User: How can an antibody grip a site where small polar side chains, exposed backbone and hydrophobic patches lie among arginines and lysines? The target is the HTH-type transcriptional activator AllS from Pseudomonadota.

Target: MGCTDKVFCEKLIMLSTESLIAFTTIMDCGSFTAAADKLGVTASNVSRSLAQLEKQLGVRLLTRTTRRLDLTAEGAWLLERAA

Starting Fv: VH: QVQLVQSGAEVKKPGASVKVSCKASGYTLTSYDMHWVRQAPGQGLEWMGTIDGGNGNANYAQKFQGRVSMTRDTSTSTVYMELSSLRYEDTAVYYCARELEFKEDGSGYSYPFAFDYWGQGTLVTVSS VL: QSVLTQPASVSGSPGQSITISCTGTSSEFDDLEYVSWYQQHPGKAPKLMIYENSRRASGVSSRFSGSKSGNTASLTISGLQAEDEADYYCFSWLNKNRFVFGGGTKLTVL

Folding the sequences together gives this model.
């Protein structure tokens, strides 16, 4: 369905395309560095865009593990909608 | 071996402009962001802005918006900060500072948002 | 006028532990994120000690540790030594275009 948390849904409406593109590109490429190369910016710029998106939404979209970047539940939900 | 070498001290009159250079060596300029930070005599550190080494786009602190310009020349591995319409309160040491290397691997990633290498500083004195 | 508030000075004796606080002072700080700490000796450029709230920079003694809870970050120096006498600045990223330093804390070792 759509968004079930009213506050979260309102924050989604306020998001910039740039922030969403950074997030989806990280997931498409599988790394911050590859996403940065594709977008023509530094990896630091890409990480800042993701951090901004997470701050605007008030949630983490990725977790860190000993193996790879993993989506949180919120990140998985957003990726599905942004695709 | 990373080194940031800044241009020499400057004395300027109010209303003038100053352009400080920061020559980077020991790393690939286009892979890192560069920041500028100033410090007035006896005062704390003040962030001025950042320039993306990859595409040359800059973001400035609101206080300096309209008076500061940050550029880079990849062929000489040099970053520039130009501050215009100088005032007495612009007297300060100006530092270039490299943003920490972004690292990622199978164990995760970190948000760098910090400065691991700093230039030696450039004193700019605004005086009549 | 910094939106990050640090005590102006802190003192301690050799061998003791001291803590320097850094607190967000405006509604723009819902929660501090990505805090780093810099040490500055007189006449020198700042040196990165801690980043990402609690990670030590390369070559920094384990006597230095950082932590964060909500809108307050802390730098703790254990086993205080004379060479720790310096100015200390916290630094935080607030959003895409806004980075800010705290006002600084002068550490005196008595």
């Amino acid at each position: 369905m759509g968004c079930t948390d009213k506050v979260f849904c309102e924050k989604l409406i306020m998001l910039s395309t740039e922030s969403l593109i950074a997030f989806t590109t990280i997931m498409d490429c599988g790394s911050f560095t590859a996403a940065a190369d594709k977008l023509g910016v530094t990896a630091s710029n890409v990480s800042r865009s993701l951090a901004q998106l997470e701050k605007q939404l008030g949630v983490r979209l990725l977790t860190r593990t000993t193996r790879r970047l993993d989506l949180t539940a919120e990140g998985a939900w957003l990726l599905e909608r942004a695709a | 071996q990373v080194q940031l070498v800044q241009s020499g001290a400057e004395v300027k009159k109010p209303g003038a402009s100053v352009k400080v250079s920061c020559k980077a060596s020991g790393y690939t300029l286009t892979s890192y962001d560069m920041h500028w930070v100033r410090q007035a005599p006896g005062q704390g550190l003040e962030w001025m802005g950042t320039i993306d080494g990859g595409n040359g786009n800059a973001n400035y602190a609101q206080k300096f918006q309209g008076r500061v310009s940050m550029t880079r020349d990849t062929s000489t591995s040099t970053v520039y900060m130009e501050l215009s319409s100088l005032r007495y309160e612009d007297t300060a040491v100006y530092y270039c500072a490299r943003e920490l290397e972004f690292k990622e691997d199978g164990s995760g990633y970190s948000y760098p948002f910090a400065f691991d290498y700093w230039g030696q500083g450039t004193l700019v004195t605004v005086s009549s | 006028q910094s939106v990050l508030t640090q005590p102006a000075s802190v003192s301690g004796s050799p061998g003791q532990s001291i803590t320097i606080s850094c607190t967000g002072t405006s509604s723009e700080f819902d929660d501090l994120e990505y805090v780093s700490w810099y040490q500055q000796h007189p006449g020198k450029a700042p040196k990165l000690m801690i980043y990402e709230n609690s990670r030590r920079a390369s070559g920094v003694s384990s006597r230095f540790s950082g932590s964060k809870s909500g809108n307050t970050a802390s730098l703790t120096i254990s086993g205080l030594q004379a060479e720790d006498e310096a100015d200390y600045y916290c630094f935080s990223w607030l959003n895409k275009n806004r980075f800010v330093f705290g006002g600084g804390t002068k550490l005196t070792v008595l």

Advisor: It has to cover the nonpolar surfaces while giving buried polar groups partners to replace water. The structures and binding changes here are computed, not measured. Numbering is sequential along each chain.

User: What does heavy-chain F113W do in CDR-H3?

Advisor: It is predicted to bind more tightly and becomes the incumbent. Phenylalanine lies against target R48 and A51. Tryptophan keeps both, extends to S47 and hydrogen-bonds to it. A larger ring with a donor plausibly suits this partly polar helix, although heavy-chain Y111 loses its bond to target E54.

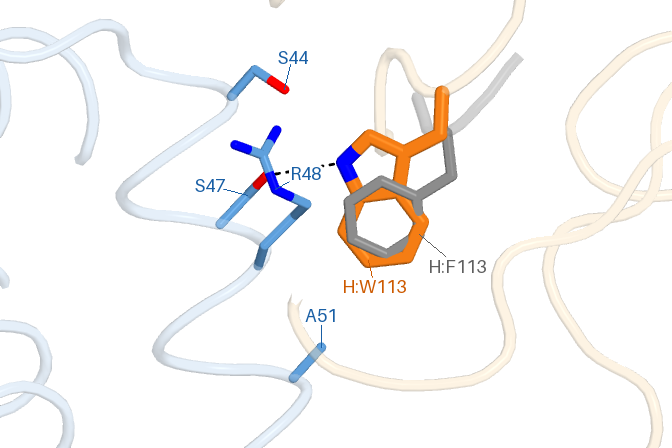
Heavy-chain F113W beside target S44, S47, R48 and A51, with the old side chain gray, the new orange and the target blue. Here and below, any dashes link polar atoms that lie close in one sampled model; a bond that most other predictions lack is treated as absent in the text.

User: And light-chain F29S, in CDR-L1?

Advisor: Predicted binding is essentially unchanged, so the incumbent stays. Neither residue makes lasting contact with the target, which probably explains the indifference.

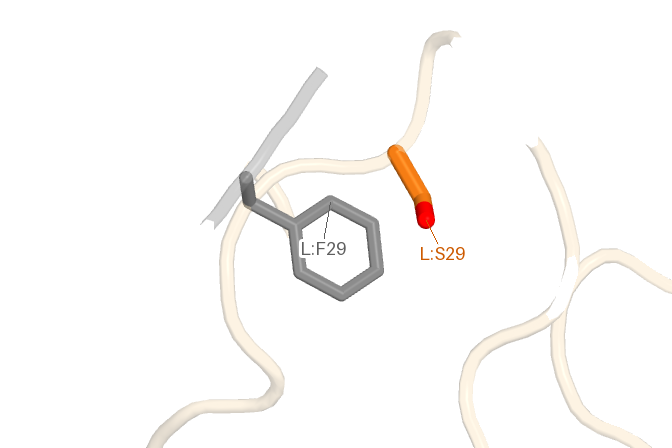
Light-chain F29S, with no target residue near enough to draw.

User: What about heavy-chain E104K, in CDR-H3?

Advisor: This variant is predicted to bind much more weakly and is dropped. Glutamate rests on target S31 and F32, hydrogen-bonding to the backbone of F32 and T33 and to the T33 side chain. The lysine variant has no reliable pose, but a likely problem is that its amine cannot accept hydrogen bonds from backbone NH groups.

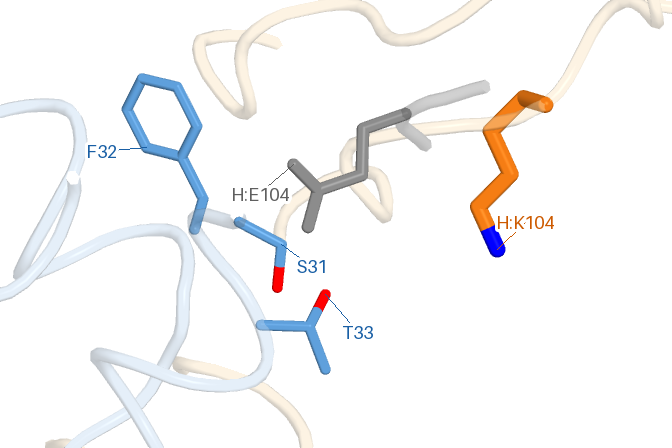
Heavy-chain E104K overlaid on the earlier pose, beside target S31, F32 and T33.

User: How does heavy-chain Y109P with light-chain E33N fare?

Advisor: The pair is predicted to bind more tightly, and both swaps are carried forward. In CDR-H3, proline gives up tyrosine's packing on target F32 and R64. In CDR-L1, a salt bridge to target R60 gives way to packing and a hydrogen bond with K55. The pose shifts, and heavy-chain S110 gains backbone hydrogen bonds to target S47 and R64. Proline may favor that loop shape, but neither swap can be credited alone.

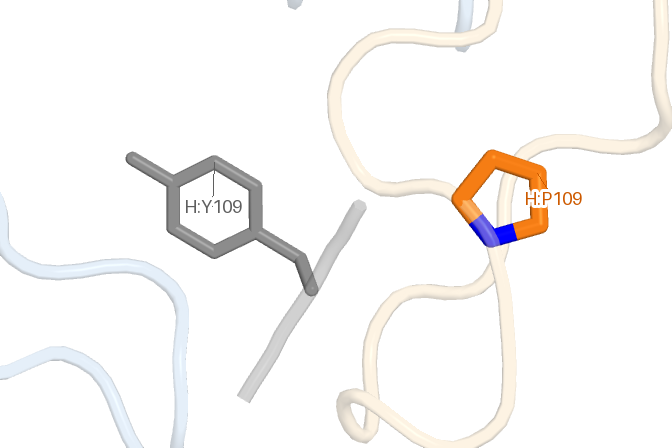
Heavy-chain Y109P, with the old binder overlaid on the new pose and no target residue in range.

User: And heavy-chain S31T/P112R?

Advisor: Together they are predicted to bind more weakly, so neither is kept. CDR-H1 position 31 only grazes target T42 either way. In CDR-H3, proline sits against target S44, whereas arginine finds no steady partner. Heavy-chain D52 also loses bonds to target T42 and N45. Losing proline's fit or rigidity is a plausible cause.

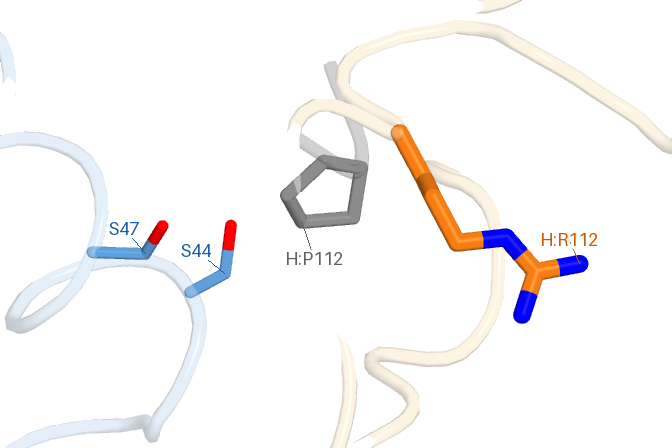
Heavy-chain P112R near target S44 and S47.

User: What happens with heavy-chain G54L and light-chain L32Y?

Advisor: This design is predicted to bind more tightly and takes over as the incumbent. In CDR-H2, leucine packs against target G40 and V41, where glycine hardly reaches the surface. In CDR-L1, tyrosine keeps leucine's contacts with target K55, G58, V59 and R60, adds E54, and hydrogen-bonds to the G58 and V59 backbone. Its hydroxyl seems well suited to that exposed loop, though this trial cannot separate the swaps.

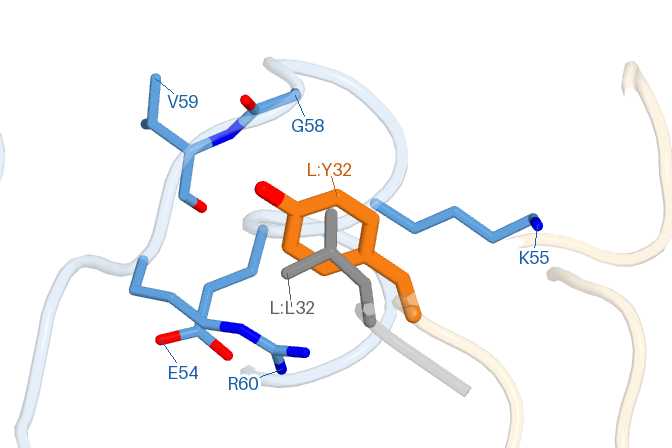
Light-chain L32Y among target E54, K55, G58, V59 and R60.

User: What about heavy-chain L54F/Y111F?

Advisor: The variant is predicted to bind about as tightly, and the incumbent stands. F54 adds target T42 to the G40 and V41 contacts. In CDR-H3, F111 still lies against target R64 but loses tyrosine's hydrogen bond to it. Either both changes matter little or they cancel.

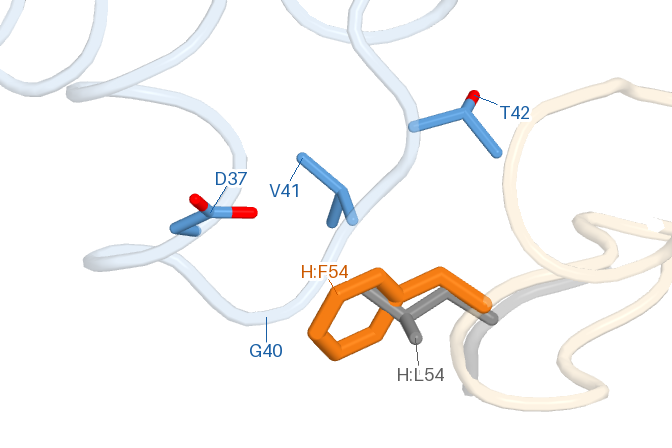
Heavy-chain L54F near target D37, G40, V41 and T42.

User: And heavy-chain L54N?

Advisor: Predicted binding holds about level, so leucine stays. Asparagine covers the same target G40 and V41 and adds a hydrogen bond to the V41 backbone. That bond may only repay the cost of shedding water, and the position apparently needs no hydrophobic side chain.

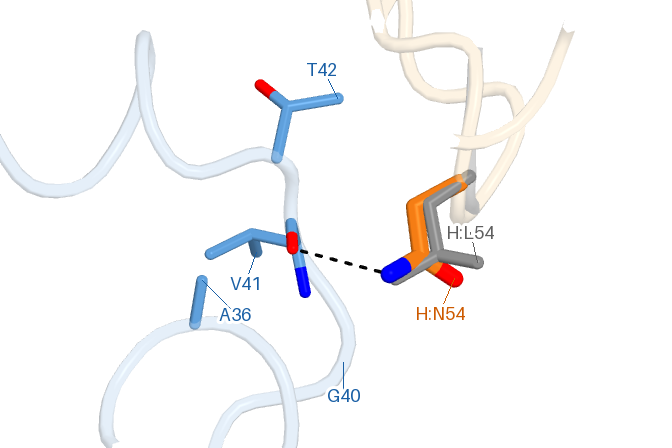
Heavy-chain L54N near target A36, G40, V41 and T42.

User: What comes of heavy-chain G53T with light-chain Y32H?

Advisor: The combination is predicted to bind far more weakly and is set aside. Histidine retains only target K55 and G58, losing tyrosine's backbone bonds and wider coverage. CDR-H2 position 53 skims target T42 before and after, but neighboring heavy-chain D52 loses a bond to T42. The shorter ring may fall short, threonine may distort its loop, or both.

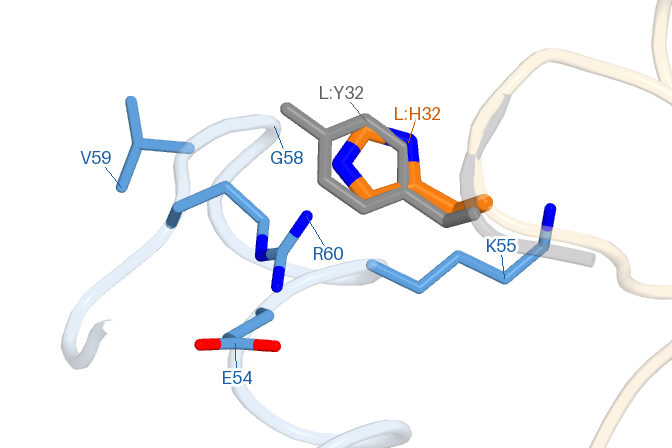
Light-chain Y32H beside target E54, K55, G58, V59 and R60.

User: And heavy-chain Y32F/F102D?

Advisor: These are predicted to bind much more weakly and are not retained. CDR-H1 position 32 stays at the fringe of target T42. In CDR-H3, phenylalanine covers target F32, A43 and S47, while aspartate offers just a hydrogen bond to S47. Putting a charge on this largely nonpolar patch is the likelier culprit.

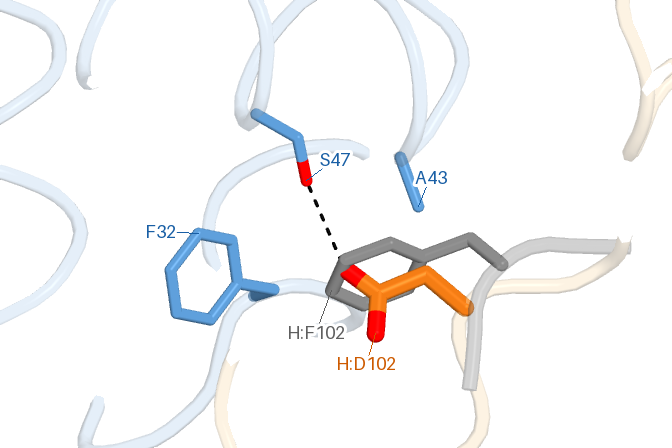
Heavy-chain F102D near target F32, A43 and S47.

User: What does heavy-chain D52Y do in CDR-H2?

Advisor: It is predicted to bind far more weakly, so aspartate remains. Aspartate nestles against target T42, hydrogen-bonding to its backbone and side chain. Tyrosine merely brushes N45 and R48, and the salt bridge from heavy-chain D33 to target R48 disappears. The ring seems too bulky for this compact polar network.

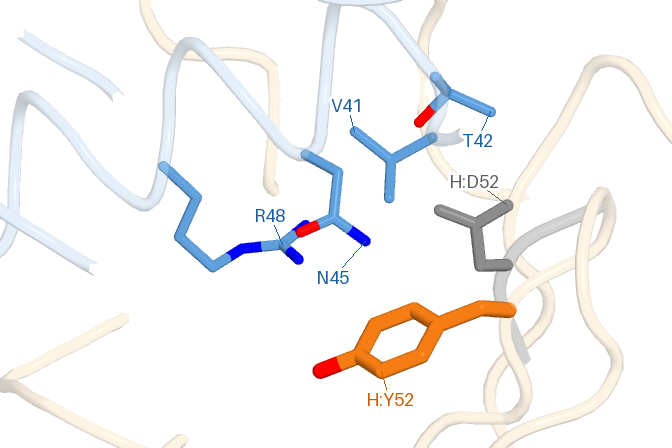
Heavy-chain D52Y near target V41, T42, N45 and R48.

User: How about heavy-chain P112A with light-chain D30V?

Advisor: The pair is predicted to bind much more weakly and is rejected. Alanine loses proline's contact with target S44, and adjacent heavy-chain W113 loses the hydrogen bond it makes to S44 in the incumbent. In CDR-L1, valine touches target K55 but cannot replace aspartate's salt bridge. Both swaps could contribute.

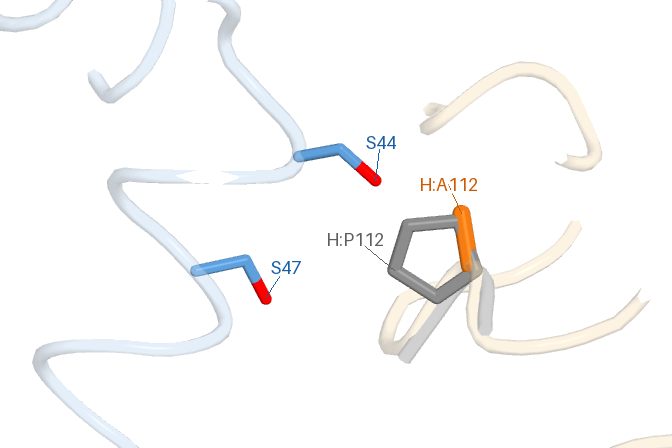
Heavy-chain P112A near target S44 and S47.

User: And heavy-chain N55H with light-chain N33D?

Advisor: This variant is predicted to bind more weakly, leaving the incumbent in place. In CDR-H2, histidine trades asparagine's bond to the target G40 backbone for packing on V41. Light-chain D33 forms a salt bridge with target K55 in place of a hydrogen bond. Meanwhile heavy-chain D33 and D52 lose their bonds to target T42, which may outweigh the new charge pairing.

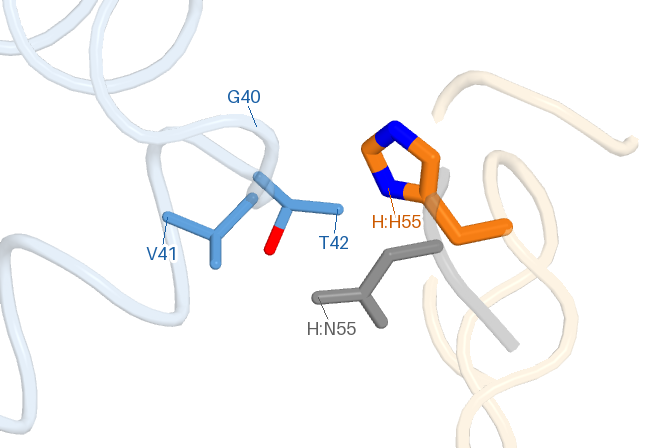
Heavy-chain N55H near target G40, V41 and T42.

User: What about heavy-chain E104Q?

Advisor: It is predicted to bind about as tightly, and glutamate is retained. Glutamine loses the bonds to target T33 but keeps the S31 and F32 packing and the F32 backbone bond. Set beside lysine, this suggests that the position needs a hydrogen-bond acceptor more than a negative charge.

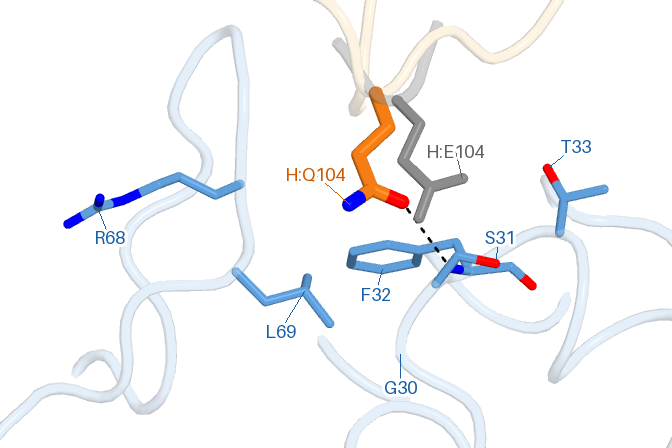
Heavy-chain E104Q near target S31, F32 and T33.

User: And light-chain K96D/F99D, in CDR-L3?

Advisor: They are predicted to bind more weakly and are discarded. K96 bonds through its backbone to target Q52, and F99 packs against target R48. Neither aspartate holds a contact, so adding acid near an arginine evidently does not guarantee a salt bridge.

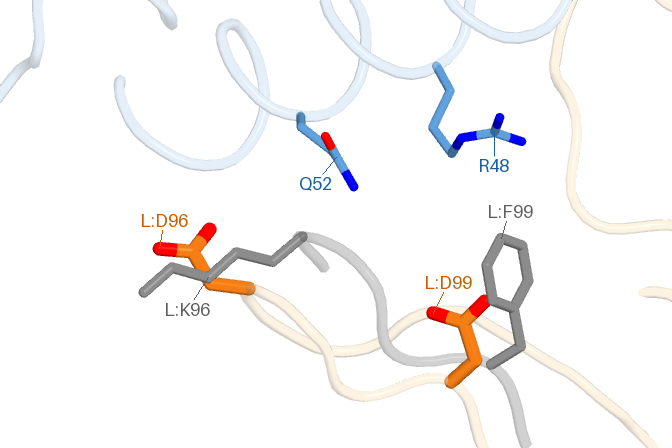
Light-chain K96D/F99D near target R48 and Q52.

User: Which design comes out best, and what does this target want?

Advisor: The best carries heavy-chain G54L/Y109P/F113W and light-chain L32Y/E33N. It is predicted to bind far more tightly than the starting Fv, with a confidently modelled interface.

Final Fv: VH: QVQLVQSGAEVKKPGASVKVSCKASGYTLTSYDMHWVRQAPGQGLEWMGTIDGLNGNANYAQKFQGRVSMTRDTSTSTVYMELSSLRYEDTAVYYCARELEFKEDGSGPSYPWAFDYWGQGTLVTVSS VL: QSVLTQPASVSGSPGQSITISCTGTSSEFDDYNYVSWYQQHPGKAPKLMIYENSRRASGVSSRFSGSKSGNTASLTISGLQAEDEADYYCFSWLNKNRFVFGGGTKLTVL

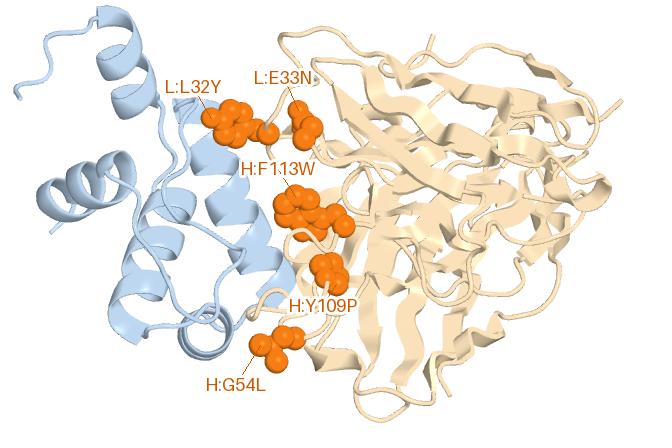
The final complex, with the target pale blue, the binder pale orange and changed side chains as orange spheres.

The predictions favor aromatic cover with well-placed hydrogen bonds: heavy-chain W113 over target S47, R48 and A51, heavy-chain F102 on the target F32 patch, and light-chain Y32 along target E54 to R60. They favor a compact acceptor at heavy-chain 52 for target T42, and glutamate or glutamine at heavy-chain 104 for the target F32 backbone.

Paired swaps more tentatively support heavy-chain N55, P109 and P112, light-chain D30 and N33 around target K55, and light-chain K96 and F99 by target Q52 and R48. Heavy-chain 54 and light-chain 29 appear tolerant. The predictions argue against bulk at heavy-chain 52, lysine at heavy-chain 104, and exchanging well-packed rings for acids.